Student: What are the two sequences?

Tutor: The target is the 30 kDa subunit of an archaeal NADH dehydrogenase (ubiquinone): MKTEDVINMIKKRIDCEINIKEIPCGLKKIKRTNIFVNIKREDFRKFMDLLFEIQDYPHFAVISVTDLGEDMELLYHFTIDYGKQNDEKTISLRVKLPKNDLRIETITDLIPGAMISEREIHEMVGVDFIGLEDTRHFFLPENWPEGKYPWRRDETFPSEMLNKLYETWKEDDKDE

The starting design is a 64-residue minibinder: GRRAYIDRLRRAIRRQARRKGGRLSEARLERKARRLIRFADENGLIVQEPVIRFFEQFLRYLAQ

Co-folded model of the target and the binder:
Amino acid sequence: MKTEDVINMIKKRIDCEINIKEIPCGLKKIKRTNIFVNIKREDFRKFMDLLFEIQDYPHFAVISVTDLGEDMELLYHFTIDYGKQNDEKTISLRVKLPKNDLRIETITDLIPGAMISEREIHEMVGVDFIGLEDTRHFFLPENWPEGKYPWRRDETFPSEMLNKLYETWKEDDKDE
Amino acid sequence: GRRAYIDRLRRAIRRQARRKGGRLSEARLERKARRLIRFADENGLIVQEPVIRFFEQFLRYLAQ
Repeated sequence: MKTEDVINMIKKRIDCEINIKEIPCGLKKIKRTNIFVNIKREDFRKFMDLLFEIQDYPHFAVISVTDLGEDMELLYHFTIDYGKQNDEKTISLRVKLPKNDLRIETITDLIPGAMISEREIHEMVGVDFIGLEDTRHFFLPENWPEGKYPWRRDETFPSEMLNKLYETWKEDDKDE
Repeated sequence: GRRAYIDRLRRAIRRQARRKGGRLSEARLERKARRLIRFADENGLIVQEPVIRFFEQFLRYLAQ
């Protein structure tokens, strides 16, 4: 599917900002197209349904997260026409969540493989993926303090763990 | 495996030390990186990318 057709399908249904970057890859003048889409959380599920209209079973890579201060920004990484030379396109979906309301719908009903990314972000940041069935800790111990998130840079950062780590660091410096 | 994470932490420790005006021997970089890994093991943190990212954030904090 041509890039223009993908963009037109999105913009027809969702009022959003789209930026496109084409990057030459390798020595064969192969171009890789990156489509960056910024949406409101309220349009997130509509975008996900639309993505599957564009291509059945788009490839999902990962969800990344950035602490912007008052918001947490999620970046969903999808690929359509995966592995097709010259046709492969990445779709990078940005969604901001206010820190006082860190909720978004799960995509595991559409893409079961997203569960690990969603569990990771839930565990490390505290995002509530509405409908996610398995929210058990994967990287942190079960007795980890409730409401403490290792990837946040605010009052929810695990201060007791930071103090323990800092003391370990100081002891090593003294031995030198 | 763990070797790759140790190497990644060594680079982060080197950056932190340079920002504070210091230099650490390669042996000391290795010891400090392994101390972070031991800390994770002792506290039930699974040594994979998310925990390494947490340690890198800690090191950036120390460099400020």

Student: Where do they meet?

Tutor: The binder's second and third helices and the loop between them cover target loops containing F139, W144, W151 and F157, plus a helical stretch containing M161, L162, W169, D172 and D173. Target V65, E120 and M124 also take part. All structures and binding effects here are computed, not measured.

Student: Does the binder replacement F54Y do anything to binding at all?

Tutor: Yes, it is predicted to weaken it. F54, in the third helix, rests against target P150, F157 and M161. Tyrosine adds only a hydroxyl, but this mutant has no reliable placement, so the cause is unclear. The starting design remains the running best.

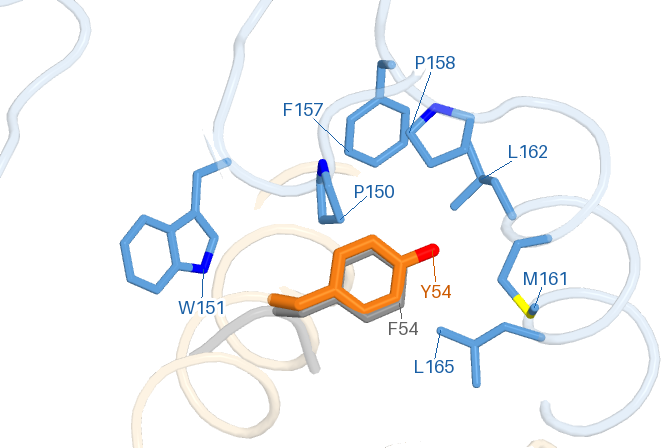
F54Y near target P150, F157 and M161, with the old side chain gray, the new one orange and target residues blue. Dashes in these pictures mark polar contacts in a single prediction; a bond that most other predictions lack is treated as absent in the text.

Student: Do F54E and F58Y together disrupt association with the target?

Tutor: Yes, predicted association is badly disrupted. F58, a turn beyond F54, lies against target L162, L165, Y166 and W169. A charge and a hydroxyl probably suit these greasy surroundings poorly, though the docking is uncertain and neither replacement can be singled out.

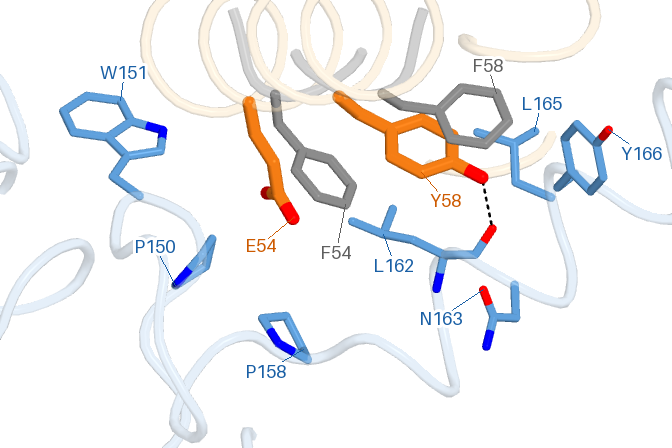
F54E and F58Y near target P150, W151, L162 and Y166.

Student: Would the L36R and F39R mutant bind less well than the running best?

Tutor: Yes, less well, by prediction. In the second helix, L36 touches target W169, and F39 touches M161, K164 and L165. The arginines' positions are unresolved, but they may lose nonpolar contact while bringing positive charge near K164.

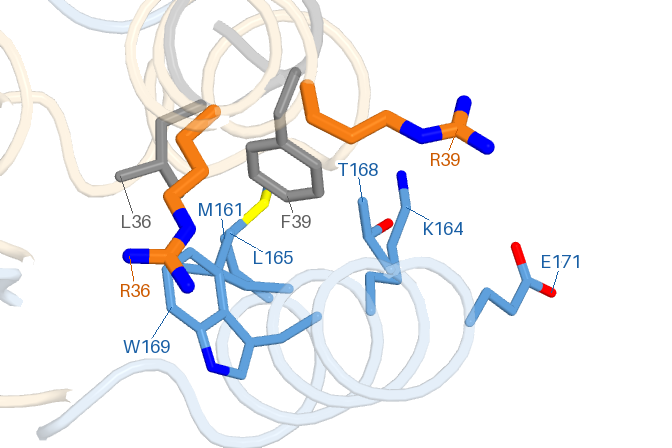
L36R and F39R, laid onto the earlier pose, near target M161, K164, L165 and W169.

Student: True or false: relative to the running best, N43F would favor binding.

Tutor: False; it is expected to disfavor binding. N43, late in the second helix, touches target M161 and hydrogen bonds to K164. A phenyl ring cannot make that bond, which may matter, although the mutant's arrangement is in doubt.

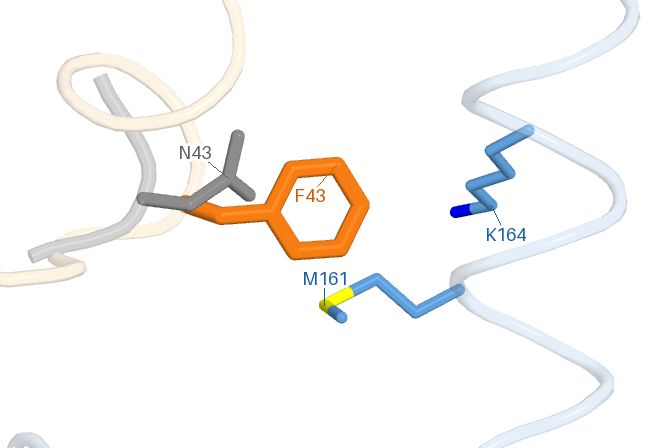
N43F beside target M161 and K164.

Student: Should L45R be considered a gain-of-binding mutant?

Tutor: No, it loses a great deal of predicted binding. L45, in the binder's loop, nestles against target L140 and W144. No dependable complex emerges with arginine, plausibly because its charge is costly to bury there.

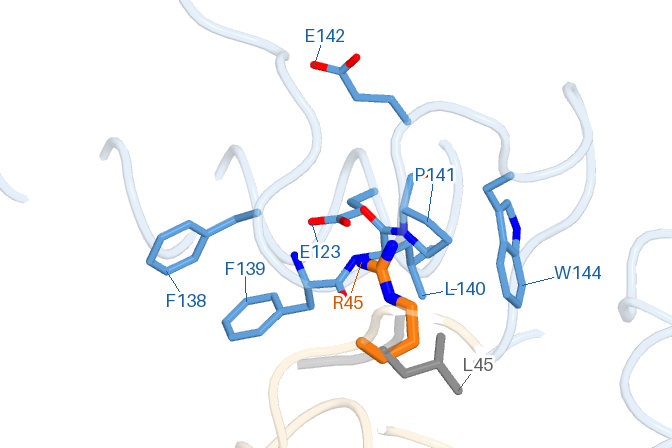
L45R, laid onto the earlier pose, near target L140, P141 and W144.

Student: Describe how the I46V and P50N mutant binds compared with the running best.

Tutor: It is modelled as binding more weakly. I46, in the loop, leans on target F139 and forms a backbone-to-backbone hydrogen bond with it. P50, early in the third helix, sits among target E120, M124, F139 and W151, its backbone hydrogen bonding to W151. The new contacts are uncertain, and this pair alone cannot assign blame.

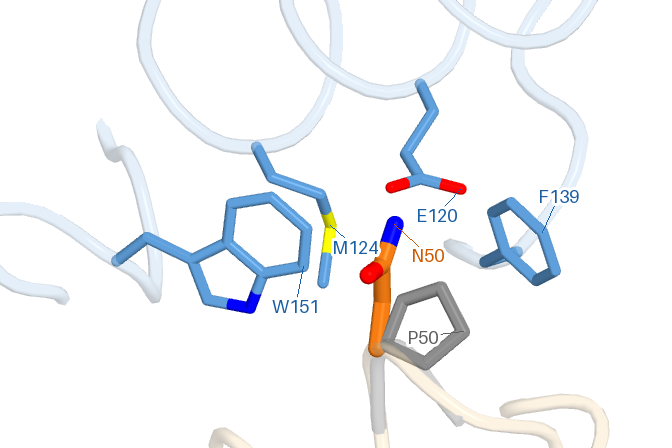
P50N, laid onto the earlier pose, among target E120, M124, F139 and W151.

Student: Does I46V paired with R60E do anything to binding?

Tutor: Yes, predicted binding strengthens. V46 keeps both the backbone bond and the contact with target F139. R60, in the third helix, has no steady partner, whereas E60 forms a salt bridge with target R153. Binder F54 also gains target P158, and binder Q57 trades its bond to the R152 backbone for contact with W151.

The charge pairing is an attractive explanation, though it isn't isolated. Valine's acceptability here also casts suspicion on P50N in the previous mutant. Both I46V and R60E enter the running best.

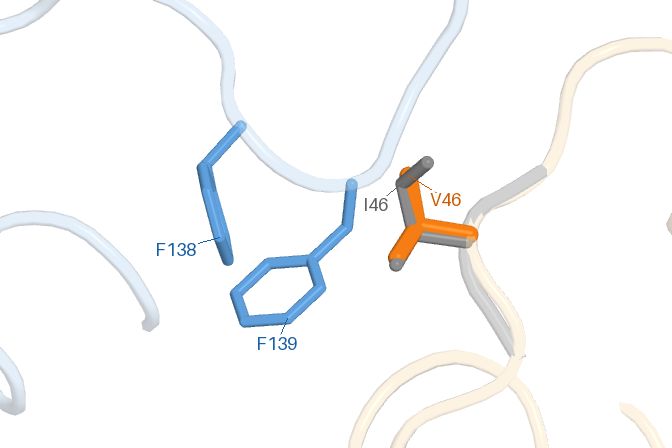
I46V beside target F138 and F139.

Student: Does R31K disrupt association with the target?

Tutor: No, predicted association is essentially unaffected. R31, in the second helix, forms a salt bridge with target D172, which the shorter lysine only grazes. That bridge seems dispensable, perhaps because other basic binder residues lie nearby. The running best keeps R31.

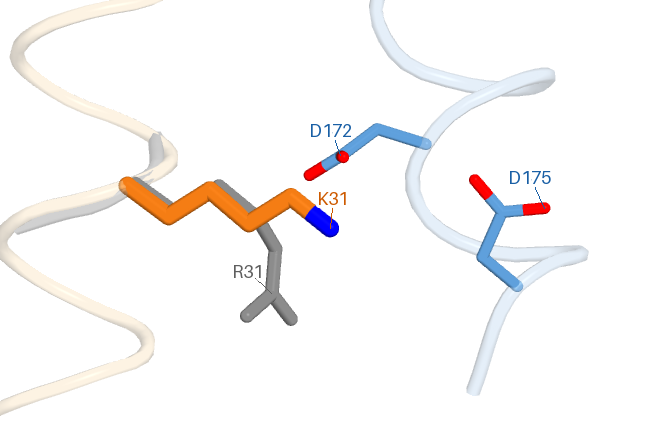
R31K near target D172 and D175.

Student: Would the P50H and F58M mutant bind less well than the running best?

Tutor: Yes, far less well, the predictions say. Histidine puts a larger, polar ring where proline meets target M124, F139 and W151, while methionine removes the aromatic ring by Y166. Either could spoil the fit, and no trustworthy structure distinguishes them.

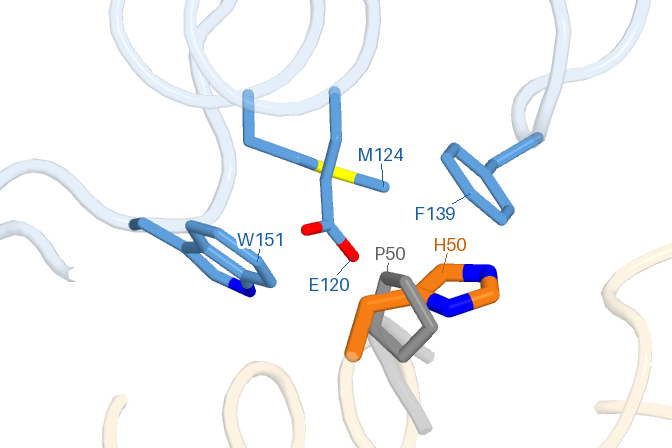
P50H among target E120, M124, F139 and W151.

Student: True or false: P50E alone would favor binding.

Tutor: False; it strongly disfavors computed binding, so changing this position is enough to do harm. Glutamate's placement is unknown, but it would bring negative charge near target E120. More generally, proline's compact, rigid ring may both fill this aromatic-lined spot and shape the start of the helix.

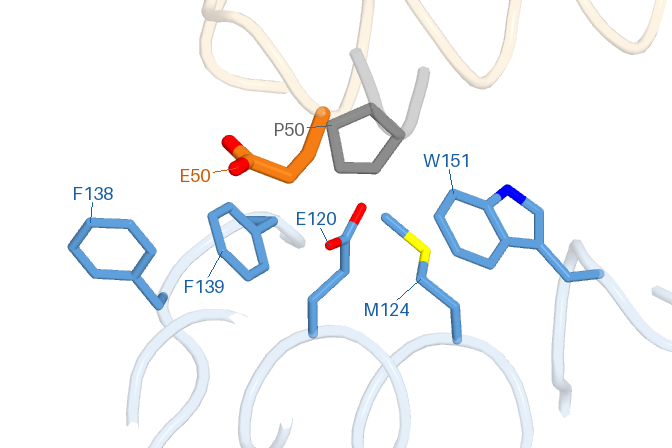
P50E among target E120, M124, F139 and W151.

Student: On the current running best, should F54Y be considered a gain-of-binding mutant?

Tutor: Yes, it gains predicted binding and is carried forward. Y54 keeps target P150, F157 and P158, exchanges M161 for W144 and L162, and hydrogen bonds to the P158 backbone. Binder F55 also picks up L162, while binder N43 loses M161.

The same replacement fares worse in the starting design, which lacks I46V and R60E. With those present, the ring already reaches P158, so perhaps the hydroxyl is now positioned to find a partner. A replacement's value can depend on its background.

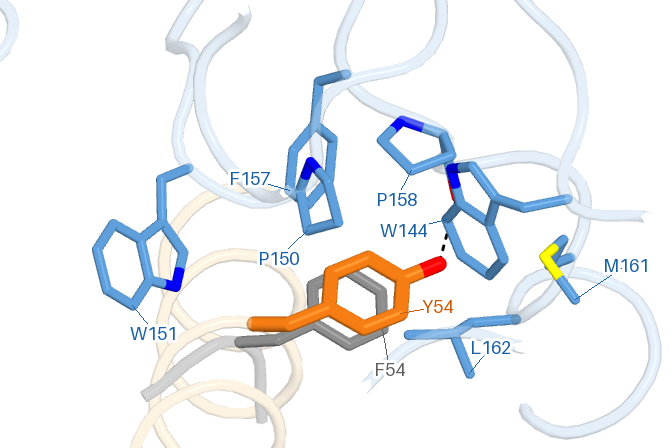
F54Y among target W144, P150, F157, P158 and L162.

Student: Describe how the Q16M and Q57M mutant binds compared with the running best.

Tutor: It is predicted to bind more tightly, and both replacements join the running best. Position 16, in the first helix, stays peripheral, brushing target W169 instead of Y166. M57, in the third helix, touches target W151, R153 and F157, just as glutamine does. Elsewhere, binder R35 gains contact with L165, and binder K32 loses a bond to the W169 backbone. Methionine may suit the aromatic neighbors of position 57 better than an amide, but the contacts don't settle which replacement helps.

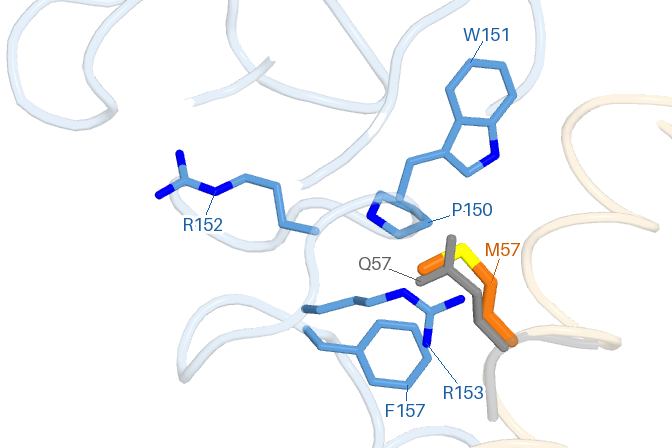
Q57M beside target W151, R153 and F157.

Student: Does Y54K do anything to binding?

Tutor: Yes, it greatly weakens predicted binding, and leaves the binder without a well-defined position. Lysine gives up the ring lying among target W144, P150 and F157, along with the hydroxyl near P158. Taken with the F54E pair, this suggests that charge of either sign is unwelcome here.

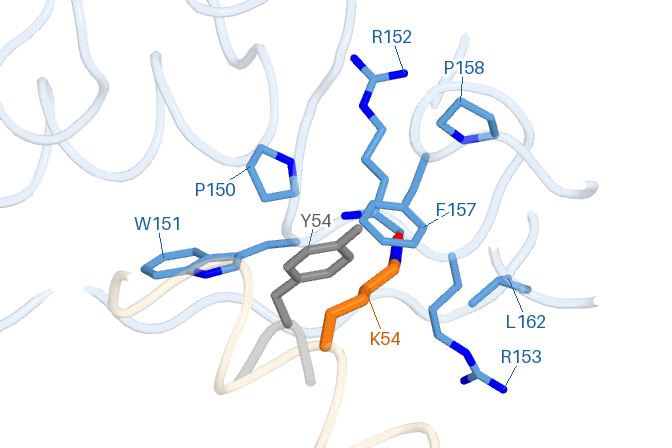
Y54K near target P150, F157, P158 and L162.

Student: Do F39Q and Q48V together disrupt association?

Tutor: Yes, severely, in the prediction. In the running best, F39 covers target M161 and L162, and Q48, in the loop, rests on target F139. Glutamine may cover the first patch poorly, and valine may be too short for F139. With the docking unresolved, both remain suspects.

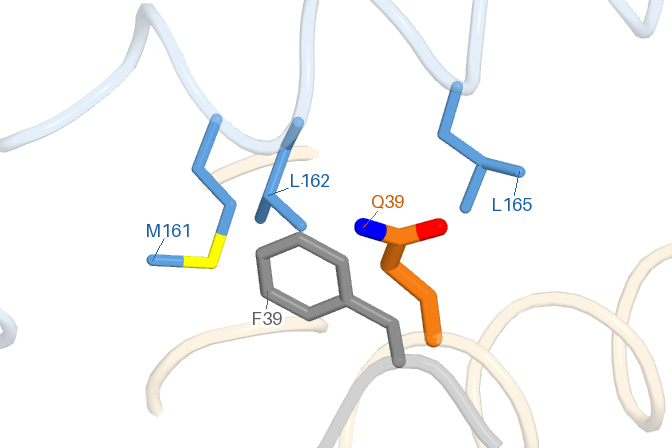
F39Q near target M161, L162 and L165.

Student: Would the P50L and R53G mutant bind less well than the running best?

Tutor: Yes, it is expected to bind much less well. R53, in the third helix, lies along target W151 and hydrogen bonds to the backbone of target V65. Glycine has no side chain for either job and tends to loosen helices, while leucine lacks proline's rigid shape. No clear binding mode shows which matters more.

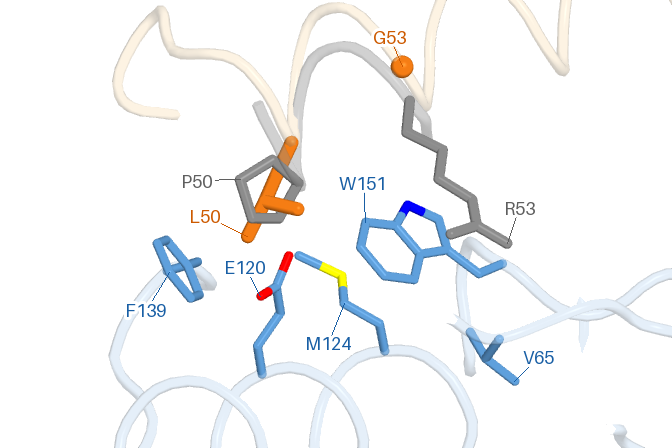
P50L and R53G near target V65, M124, F139 and W151.

Student: True or false: V46W with R53I would favor binding.

Tutor: False; the pair heavily disfavors predicted binding. Tryptophan could crowd the loop's backbone pairing with target F139, and isoleucine cannot replace arginine's bond to V65. Both are inferences, since the mutant's geometry is unreliable.

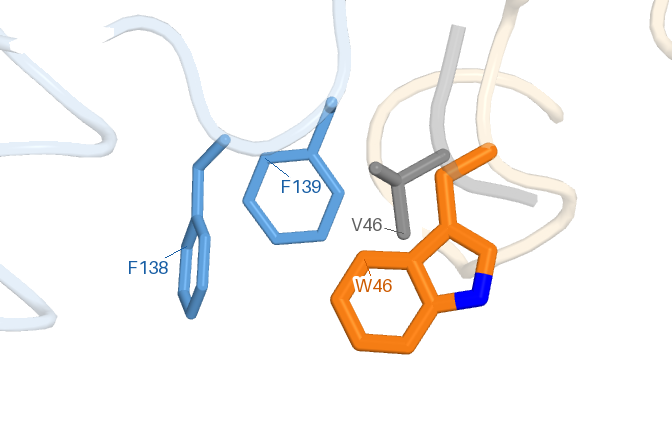
V46W beside target F138 and F139.

Student: Should Q48W with R53L be considered a gain-of-binding mutant?

Tutor: No, its computed binding falls sharply, and the complex is poorly defined. Tryptophan adds bulk by target F139, and leucine again removes the polar tip that reaches V65. Every mutant lacking R53 fares badly, though each carries a second replacement.

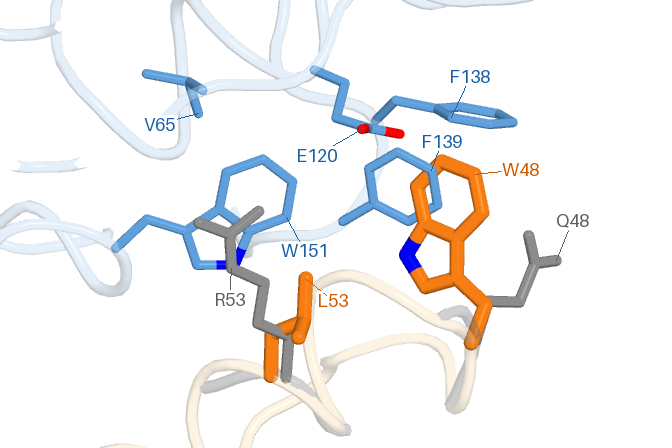
Q48W and R53L, laid onto the earlier pose, near target V65, F139 and W151.

Student: Which design is best overall?

Tutor: The one carrying Q16M, I46V, F54Y, Q57M and R60E, with a confidently modelled interface and far better predicted binding than the start: GRRAYIDRLRRAIRRMARRKGGRLSEARLERKARRLIRFADENGLVVQEPVIRYFEMFLEYLAQ

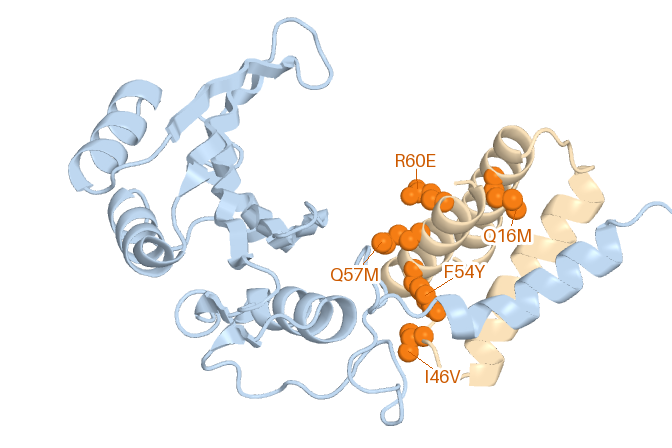
The whole final complex, with the target pale blue, the binder pale orange and side chains that differ from the start as orange spheres.

Student: So what does this target want from a binder?

Tutor: The predictions favor a largely nonpolar center. That means leucine at binder position 45 against target L140 and W144, proline at 50 between F139 and W151, and an aromatic ring at 54, with tyrosine preferred in the background where it bonds to P158. Evidence from paired replacements also supports keeping L36, F39 and F58 against the target's helical stretch, a modest branched residue at 46, Q48 on F139, and R53 reaching V65.

Around that center, the favored design has methionine at 57 by target W151 and F157, glutamate at 60 facing target R153, and binder R28, K32 and R35 facing target D172 and D173. Position 31 accepts arginine or lysine. The predictions argue against charge at 45, 50 or 54, phenylalanine at 43 and, less certainly, tryptophan at 46 or 48 or the loss of R53.